Mutating a minibinder against a Hyphomicrobiales transcriptional repressor

The target was a transcriptional repressor from Hyphomicrobiales, possibly a single domain of it. Its site comprised a strand, a neighboring helix and nearby loops. All structures and binding effects described here were computed, not measured.

Target sequence: MSRQKTAAAPFLPHEHNHGLCIERALSRARAVCEERGVRFTELRERVFREIASSHKPLGAYDIIDRLAVDSKRLAPISVYRIIEVLEAAGLVHRLESKNAYFACHSDHDHAAASIVLICEACGRVAETDAPGARDAIACVTQNSNFQVADAVLEIKGRCGDCVEGVAAP

Starting binder: MEIIIRLRVGNAEIILRLRPRSPDRRIDRRTLRELALELVRALGLDGDIVVRVRLEAVNRRRR

Co-folded model of the target and the binder:
């Protein structure tokens, strides 16, 4: 009996209990900020919440537009500065292929590379675990005496919904 | 300075972005090529391999 590649990435199919997911993400974000000595101000929390509540990566202008719904519109440079703080804290990651940001939902004590699946059809992203790839990156960077501030591995493909055409409710 | 490794293996496309803690830190080209091949093996990819490595300066924000 052969092993199957069934450890599928969690492209969540549609509606999940988003209220609980967001609150869990915010709780993690507060803990990470406290651990790293980063202030999680009200504005930084609002930016993080918008990114974390989206199934798709958001660009800076998407974030500006979402925040402007119930408050004054922020200057783009202010949003970029907040994103830089959140990215440096490891709370959000930039996707090279999309020039957009997504929130880290993984519980990780191993500050290794973030491994991200990107659906080319629908634009959804999922963070996944690929230990072999993570180990290869760690080995090379450690052997090169290269201290990593951020590492993101993007893997482009199609999610199950886009391959099979499963209807969403 | 960011290091960007772009891999194509058959129909698969993979992008690795590395940002160093110290902006002047480097990894030599041979080592980056070896990393790319190791990633192909670790991800179980099969096909013709095209590797492109790019170094980009970190963008500074306006004040």
């Amino acid at each position: 009996m052969s092993r199957q590649k069934t450890a599928a990435a969690p492209f969540l199919p549609h509606e999940h209990n988003h209220g609980l997911c967001i609150e869990r993400a915010l709780s993690r974000a507060r803990a990470v900020c406290e651990e790293r000595g980063v202030r999680f101000t009200e504005l930084r929390e609002r930016v993080f919440r918008e990114i974390a509540s989206s199934h798709k990566p958001l660009g800076a202008y998407d974030i500006i537009d979402r925040l402007a719904v119930d408050s004054k519109r922020l200057a783009p440079i202010s949003v970029y500065r907040i994103i830089e703080v959140l990215e440096a804290a490891g709370l959000v990651h930039r996707l090279e292929s999309k020039n957009a940001y997504f929130a880290c939902h993984s519980d990780h004590d191993h500050a290794a590379a973030s491994i991200v699946l990107i659906c080319e059809a629908c634009g959804r992203v999922a963070e996944t675990d690929a230990p072999g790839a993570r180990d290869a990156i760690a080995c090379v960077t450690q052997n090169s005496n290269f201290q990593v501030a951020d590492a993101v591995l993007e893997i482009k493909g199609r999610c199950g919904d886009c391959v099979e055409g499963v209807a969403a409710p | 300075m960011e290091i960007i490794i772009r891999l194509r293996v058959g129909n698969a496309e993979i992008i690795l972005r590395l940002r160093p803690r110290s902006p002047d830190r480097r990894i030599d080209r041979r080592t980056l090529r070896e990393l790319a091949l190791e990633l192909v093996r670790a991800l179980g990819l099969d096909g013709d391999i095209v590797v492109r490595v790019r170094l980009e300066a970190v963008n500074r924000r306006r004040r």

The 63-residue binder paired its second strand with the target's strand from Ala149 to Lys156 and laid its helix against the target's helix. Every mutation below was in the binder. Each mutant was made from and compared with the current lead, initially the starting binder, and its mutations carried forward only if it became the lead.

1. Isoleucine 27 to methionine, glutamate 56 to arginine and arginine 63 to glutamine: a probable improvement in predicted binding. Strand position 56 had placed a negative charge beside the target's Glu96. Arginine formed a salt bridge there instead, a plausible source of the gain, although it neared the target's Arg94 and the binder's Arg54 lost its own bridge. Loop residue Met27 still touched the target's Ser144 and Phe146, and position 63 remained uninvolved. This mutant became the current lead.

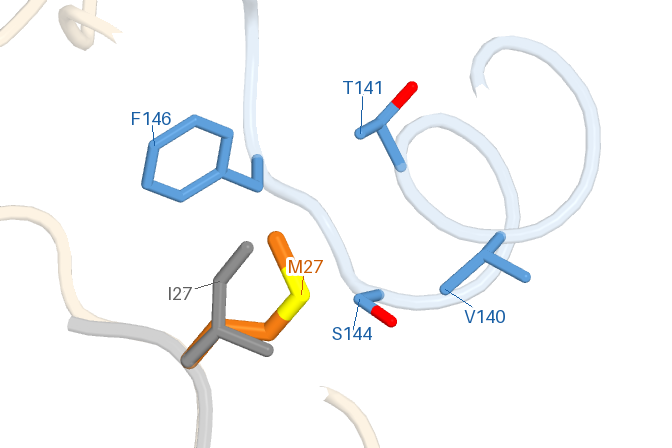
Isoleucine 27 to methionine near the target's Ser144 and Phe146, with the old side chain gray, the new one orange and target residues blue. The close-ups each come from a single predicted structure, whose polar contacts are dashed; the text follows the consensus of the predictions, so the two can differ.

2. The binding prediction for arginine 56 to lysine with arginine 62 to tyrosine was essentially no change. Lysine preserved the bridge to the target's Glu96, suggesting that either positive side chain served. Tyr62, in the tail, reached the target's Glu84 without evident benefit.

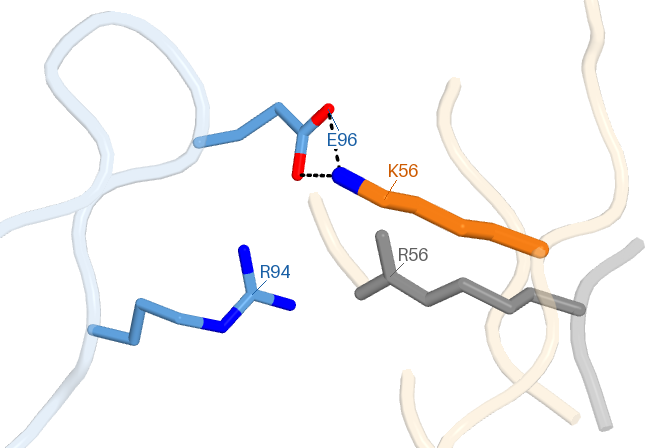
Arginine 56 to lysine beside the target's Arg94 and Glu96.

3. For isoleucine 4 to valine with leucine 16 to glutamine, predicted affinity was sharply down. Val4 still met the target's Glu96. Gln16, mid-strand, added a hydrogen bond to the backbone of the target's Val152 but put a polar amide against its Ile137 and Leu153, probably a poor replacement for hydrophobic leucine.

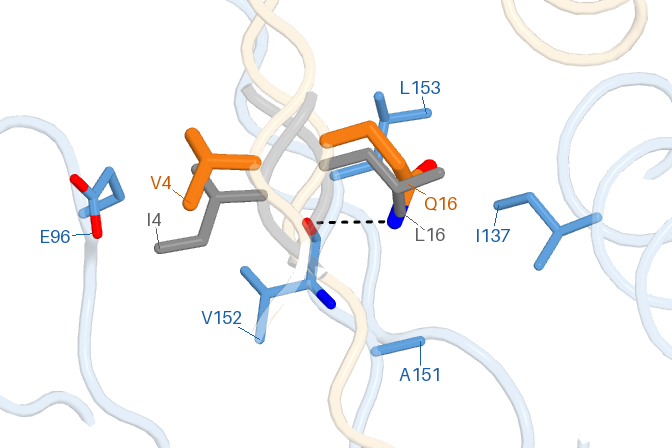
Leucine 16 to glutamine and isoleucine 4 to valine, with the target's Glu96, Ile137, Val152 and Leu153.

4. Changing arginine 25 to tyrosine and leucine 35 to valine greatly decreased predicted affinity. Tyr25 kept the loop's contact with the target's Phe146. In the binder's helix, the shorter Val35 touched the target's Val140 but no longer its Ile137, perhaps loosening the hydrophobic packing.

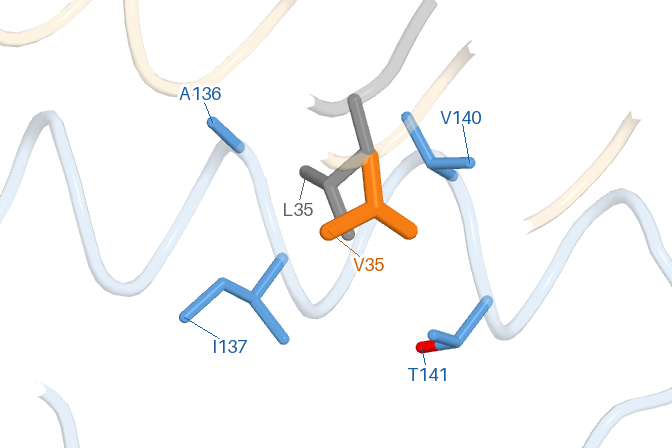
Leucine 35 to valine facing the target's Ile137 and Val140.

5. Arginine 19 to glutamate with glutamate 38 to arginine strengthened the modelled interaction. Glu19 retained the backbone hydrogen bonds to the target's Ala149 and Asp150 and added packing against Ala149, despite sharing Asp150's charge. Helix residue Glu38 had only grazed the target's Ala136, whereas arginine's long chain lay against Ala136 and Val140. Either addition may have helped, and this mutant became the current lead.

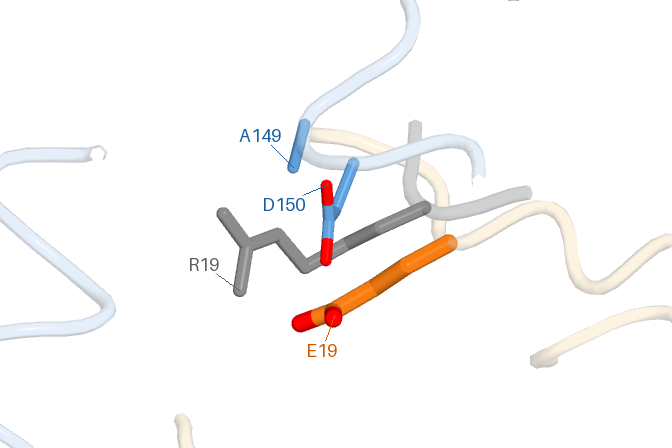
Arginine 19 to glutamate beside the target's Ala149 and Asp150.

6. Computationally, the binder carrying glutamate 19 to aspartate, proline 20 to asparagine and arginine 38 to asparagine bound less favorably than the current lead. Asp19 kept its backbone bonds and Asn20 still met the target's Phe146. The short Asn38 lost the target's Val140 and only brushed Ala136, consistent with length mattering there.

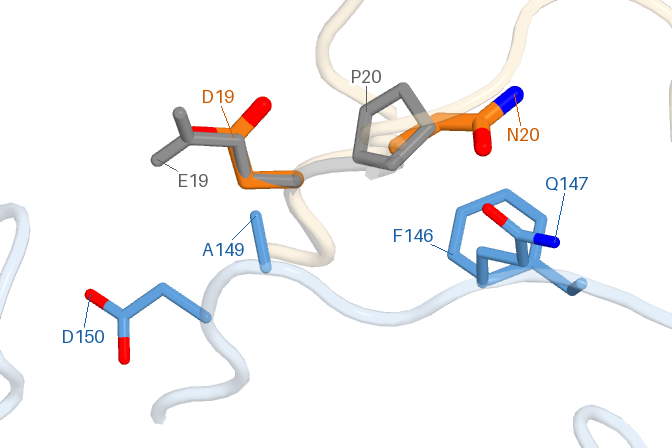
Glutamate 19 to aspartate and proline 20 to asparagine near the target's Phe146, Ala149 and Asp150.

7. Leucine 16 to phenylalanine, arginine 38 to serine and leucine 39 to tyrosine: a probable severe impairment of predicted binding. No reliable complex emerged. Both leucines had rested on the target's Ile137 and Leu153, where two aromatic rings may not have fitted.

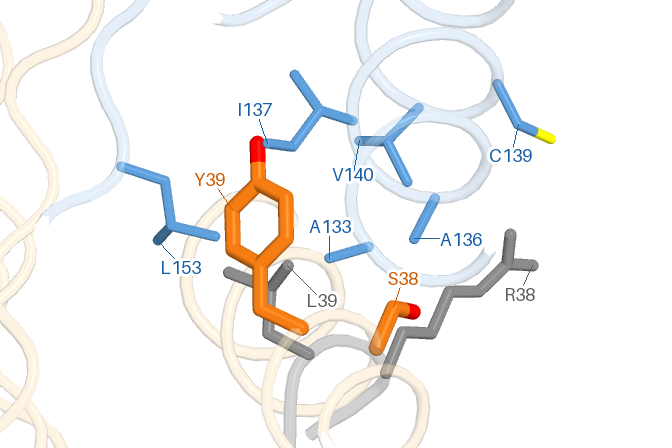
Leucine 39 to tyrosine and arginine 38 to serine, overlaid on the earlier pose near the target's Ile137, Val140 and Leu153.

8. The prediction for leucine 16 to phenylalanine, leucine 35 to tyrosine and alanine 42 to arginine was a large loss. The binder's placement became uncertain. All three enlarged side chains that had faced the target's helix, with Ala42 against its Gly132 and Ala133, so crowding was plausible.

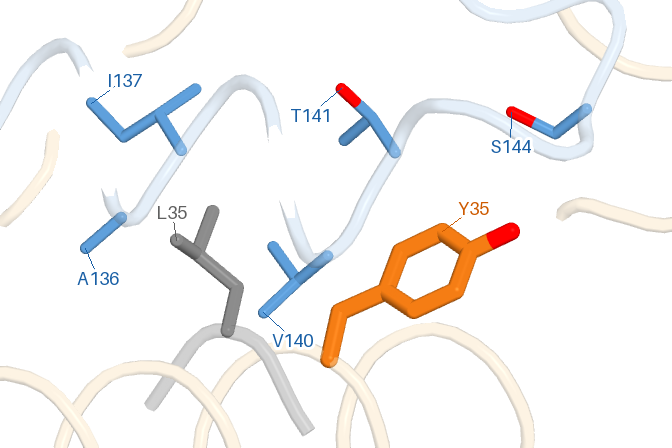
Leucine 35 to tyrosine near the target's Ala136, Ile137 and Val140.

9. With isoleucine 14 to lysine, leucine 16 to valine and arginine 17 to threonine, computed affinity fell steeply. The binder shifted, and none of these strand positions held a stable contact. Packing on the target's Leu153 disappeared, as did Arg17's salt bridge to the target's Asp150 and backbone bond to Val152.

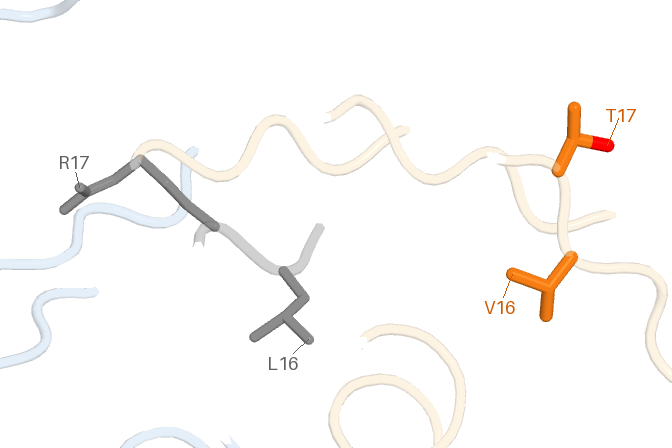
Arginine 17 to threonine and leucine 16 to valine, with the old binder overlaid on the new pose.

10. Changing glutamate 13 to tryptophan, leucine 16 to serine and arginine 56 to tyrosine greatly lowered predicted affinity. Without a dependable model, the causes were inferred: the mutations removed the charges that had bridged to the target's Lys156 and Glu96 and made position 16 small and polar.

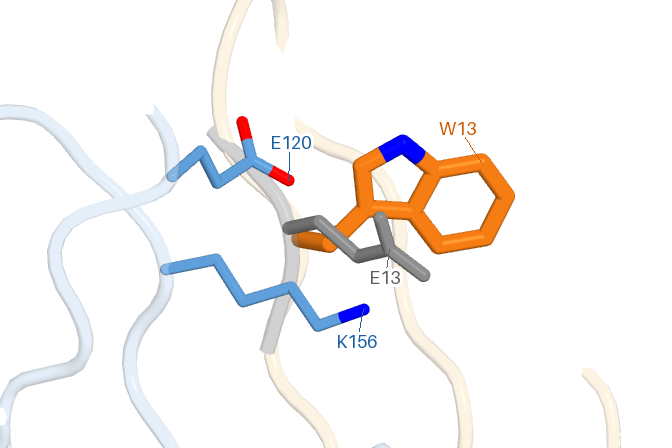
Glutamate 13 to tryptophan, overlaid on the earlier pose beside the target's Glu120 and Lys156.

11. Glutamate 2 to asparagine, isoleucine 4 to tyrosine and arginine 17 to tyrosine severely weakened the modelled interaction. Positions 2 and 4, on the first strand, lost the target's Arg94 and Glu96, respectively. Tyr17 kept its backbone bond to the target's Val152 but lost Arg94 and the Asp150 salt bridge, suggesting that strand pairing alone was insufficient.

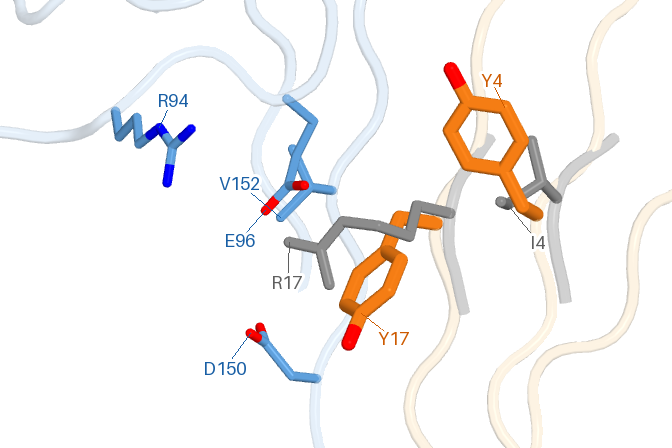
Arginine 17 and isoleucine 4 to tyrosine, with the target's Arg94, Glu96, Asp150 and Val152.

12. Computationally, the binder carrying glutamate 13 to lysine, leucine 16 to phenylalanine and leucine 43 to proline bound far less favorably than the current lead. Its position was unresolved. Lys13 might have repelled the target's Lys156, and proline could have distorted the helix where Leu43 had met the target's Ala133 and Ile155.

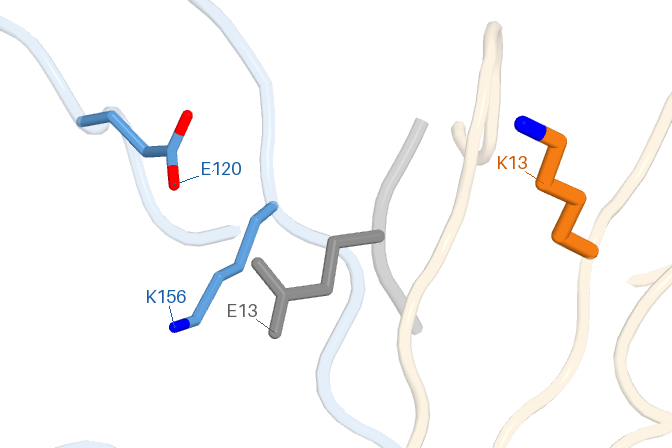
Glutamate 13 to lysine, overlaid on the earlier pose near the target's Glu120 and Lys156.

13. Glutamate 13 to proline with proline 20 to alanine: a probable major impairment of predicted binding. Ala20 still touched the target's Phe146. Pro13 kept a backbone bond to the target's Lys156 but lost the salt bridge, which may have outweighed removing a negative charge near the target's Glu120.

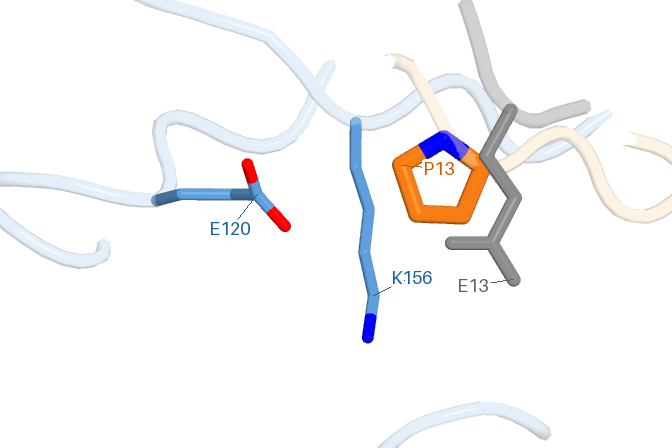
Glutamate 13 to proline beside the target's Glu120 and Lys156.

14. The binding prediction for arginine 60 to histidine with arginine 62 to histidine was about unchanged. Position 60 stayed clear of the target, and position 62 traded a glancing contact with the target's Glu84 for equally faint ones with Tyr80 and Tyr101. The tail apparently contributed little.

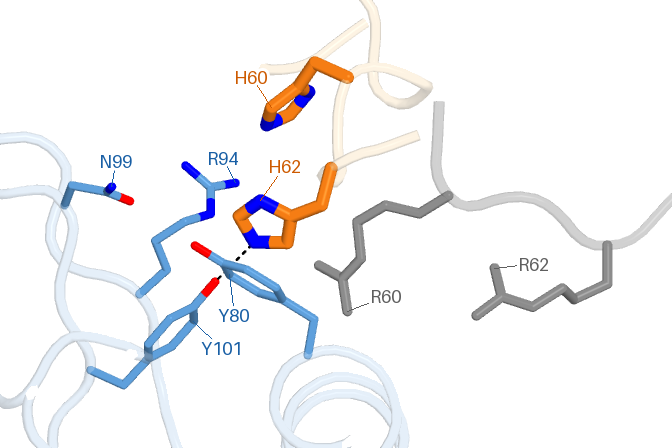
Arginines 60 and 62 to histidine near the target's Tyr80 and Tyr101, with the old binder overlaid on the new pose.

15. For isoleucine 14 to leucine, isoleucine 15 to leucine and arginine 21 to glutamate, predicted affinity was roughly flat. Position 14 switched from the target's Leu153 to Ile155, while Leu15 and Glu21 kept their backbone bonds to its Glu154 and Gln147. Hydrophobic character and strand pairing survived, which probably sufficed.

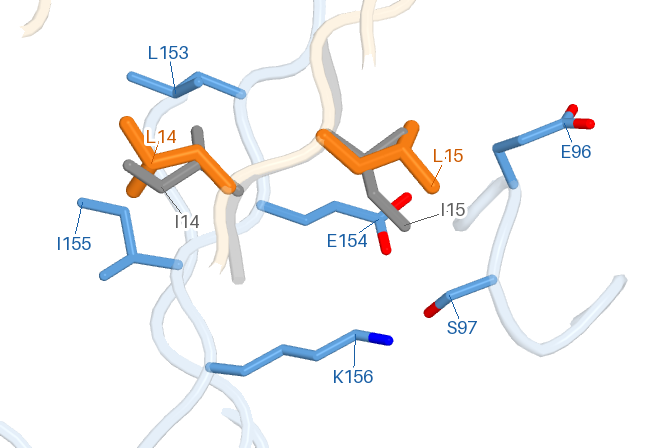
Isoleucines 14 and 15 to leucine along the target's Leu153, Glu154 and Ile155.

16. Changing glutamate 13 to asparagine, isoleucine 14 to arginine and arginine 26 to histidine greatly reduced predicted affinity. No trustworthy pose was found. Position 26 had been peripheral, so likelier causes were removing the charge paired with the target's Lys156 and introducing one beside its hydrophobic Leu153.

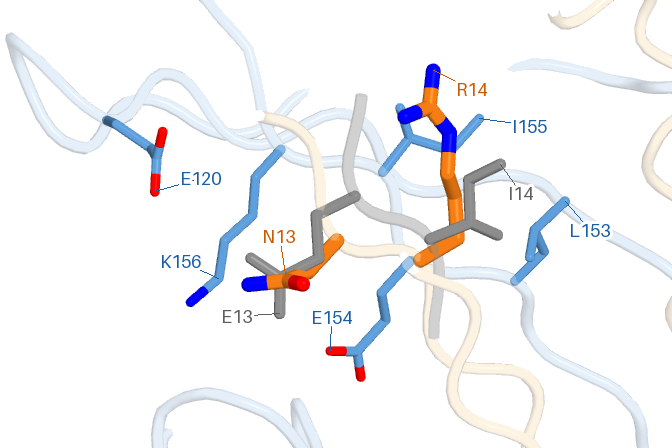
Glutamate 13 to asparagine and isoleucine 14 to arginine near the target's Leu153 and Lys156.

17. Glutamate 13 to lysine with leucine 18 to tryptophan greatly weakened the modelled interaction. The binder found no convincing placement. Besides the charge reversal facing the target's Lys156, tryptophan may have overfilled the space Leu18 had occupied against the target's Phe146 and Ala151.

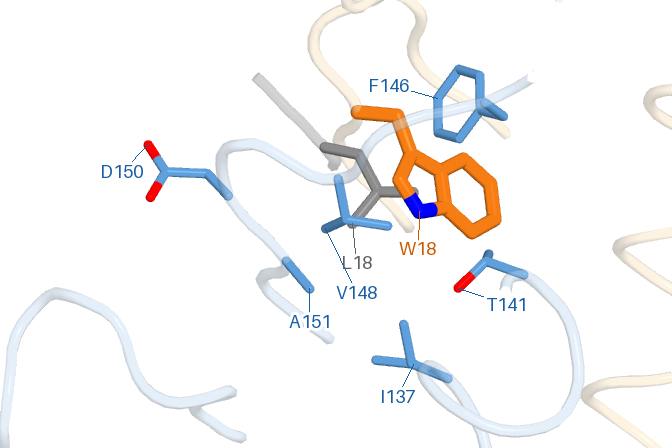
Leucine 18 to tryptophan near the target's Ile137, Phe146 and Ala151.

18. Computationally, the binder carrying arginine 17 to lysine, arginine 21 to asparagine and leucine 43 to phenylalanine bound much less favorably than the current lead. Lys17 lost the bridge to the target's Asp150 despite its positive charge, and Asn21 lost a hydrogen bond to the backbone of the target's Val148. Phe43 added contacts with the target's Ala130 and Leu153 that evidently did not compensate. The binder's Glu2 also lost its bridge to the target's Arg94.

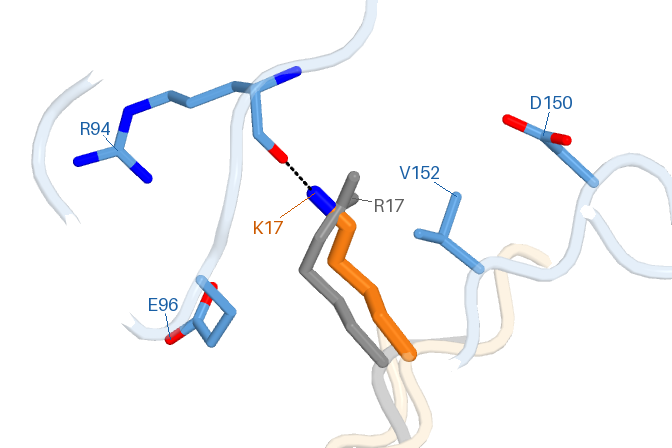
Arginine 17 to lysine among the target's Arg94, Asp150 and Val152.

19. Isoleucine 14 to leucine, proline 20 to alanine and arginine 21 to glutamate: a probable wash for predicted binding. Leu14 again met the target's Ile155, Ala20 kept its contact with Phe146, and Glu21 its backbone bond to Gln147. Tolerance of Ala20 here suggested that Pro13 had caused the loss in mutant 13.

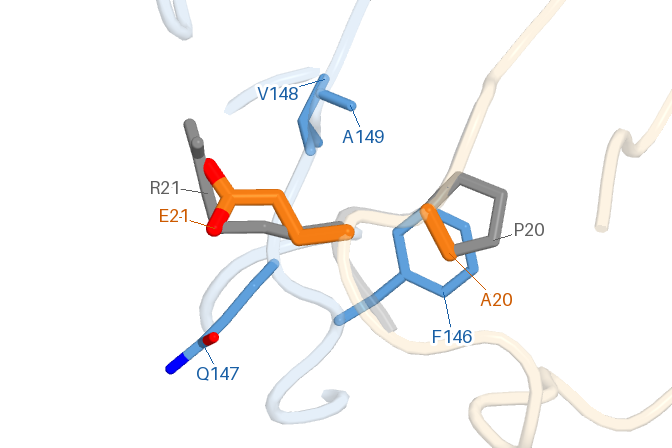
Arginine 21 to glutamate and proline 20 to alanine near the target's Phe146, Gln147 and Ala149.

Mutant 5 was the best design overall, with a confidently modelled interface and better predicted binding than the start. It carried Glu19, Met27, Arg38, Arg56 and Gln63.

Final binder: MEIIIRLRVGNAEIILRLEPRSPDRRMDRRTLRELALRLVRALGLDGDIVVRVRLRAVNRRRQ

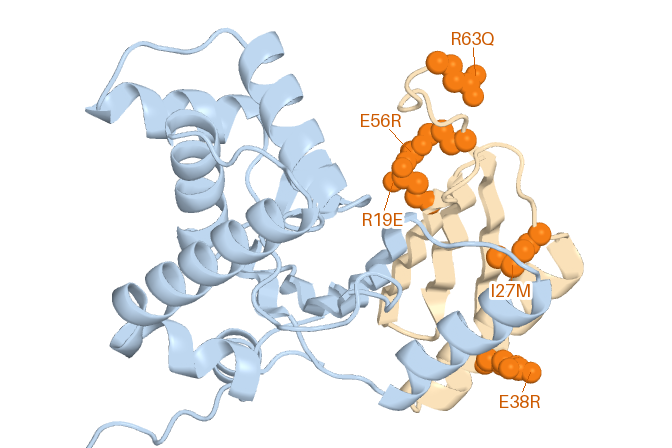
The final complex, with the target pale blue, the binder pale orange and side chains differing from the start as orange spheres.

The predictions favored a binder strand paired along the target from Gln147 to Lys156, with leucine-sized hydrophobic side chains at binder positions 14, 16, 18, 35, 39 and 43 covering the target's Ile137, Val140, Phe146, Leu153 and Ile155. Around this core they favored binder Glu13 against the target's Lys156, Arg17 against Asp150, arginine or lysine at 56 against Glu96, and a long side chain at 38 over Ala136 and Val140. Binder positions 20 and 21 and the tail tolerated some change. The predictions disfavored aromatic, polar or shortened side chains in the core, and every mutant that replaced Glu13, Leu16 or Arg17 fared far worse. Because mutations always came in groups, these single-position preferences remained inferences.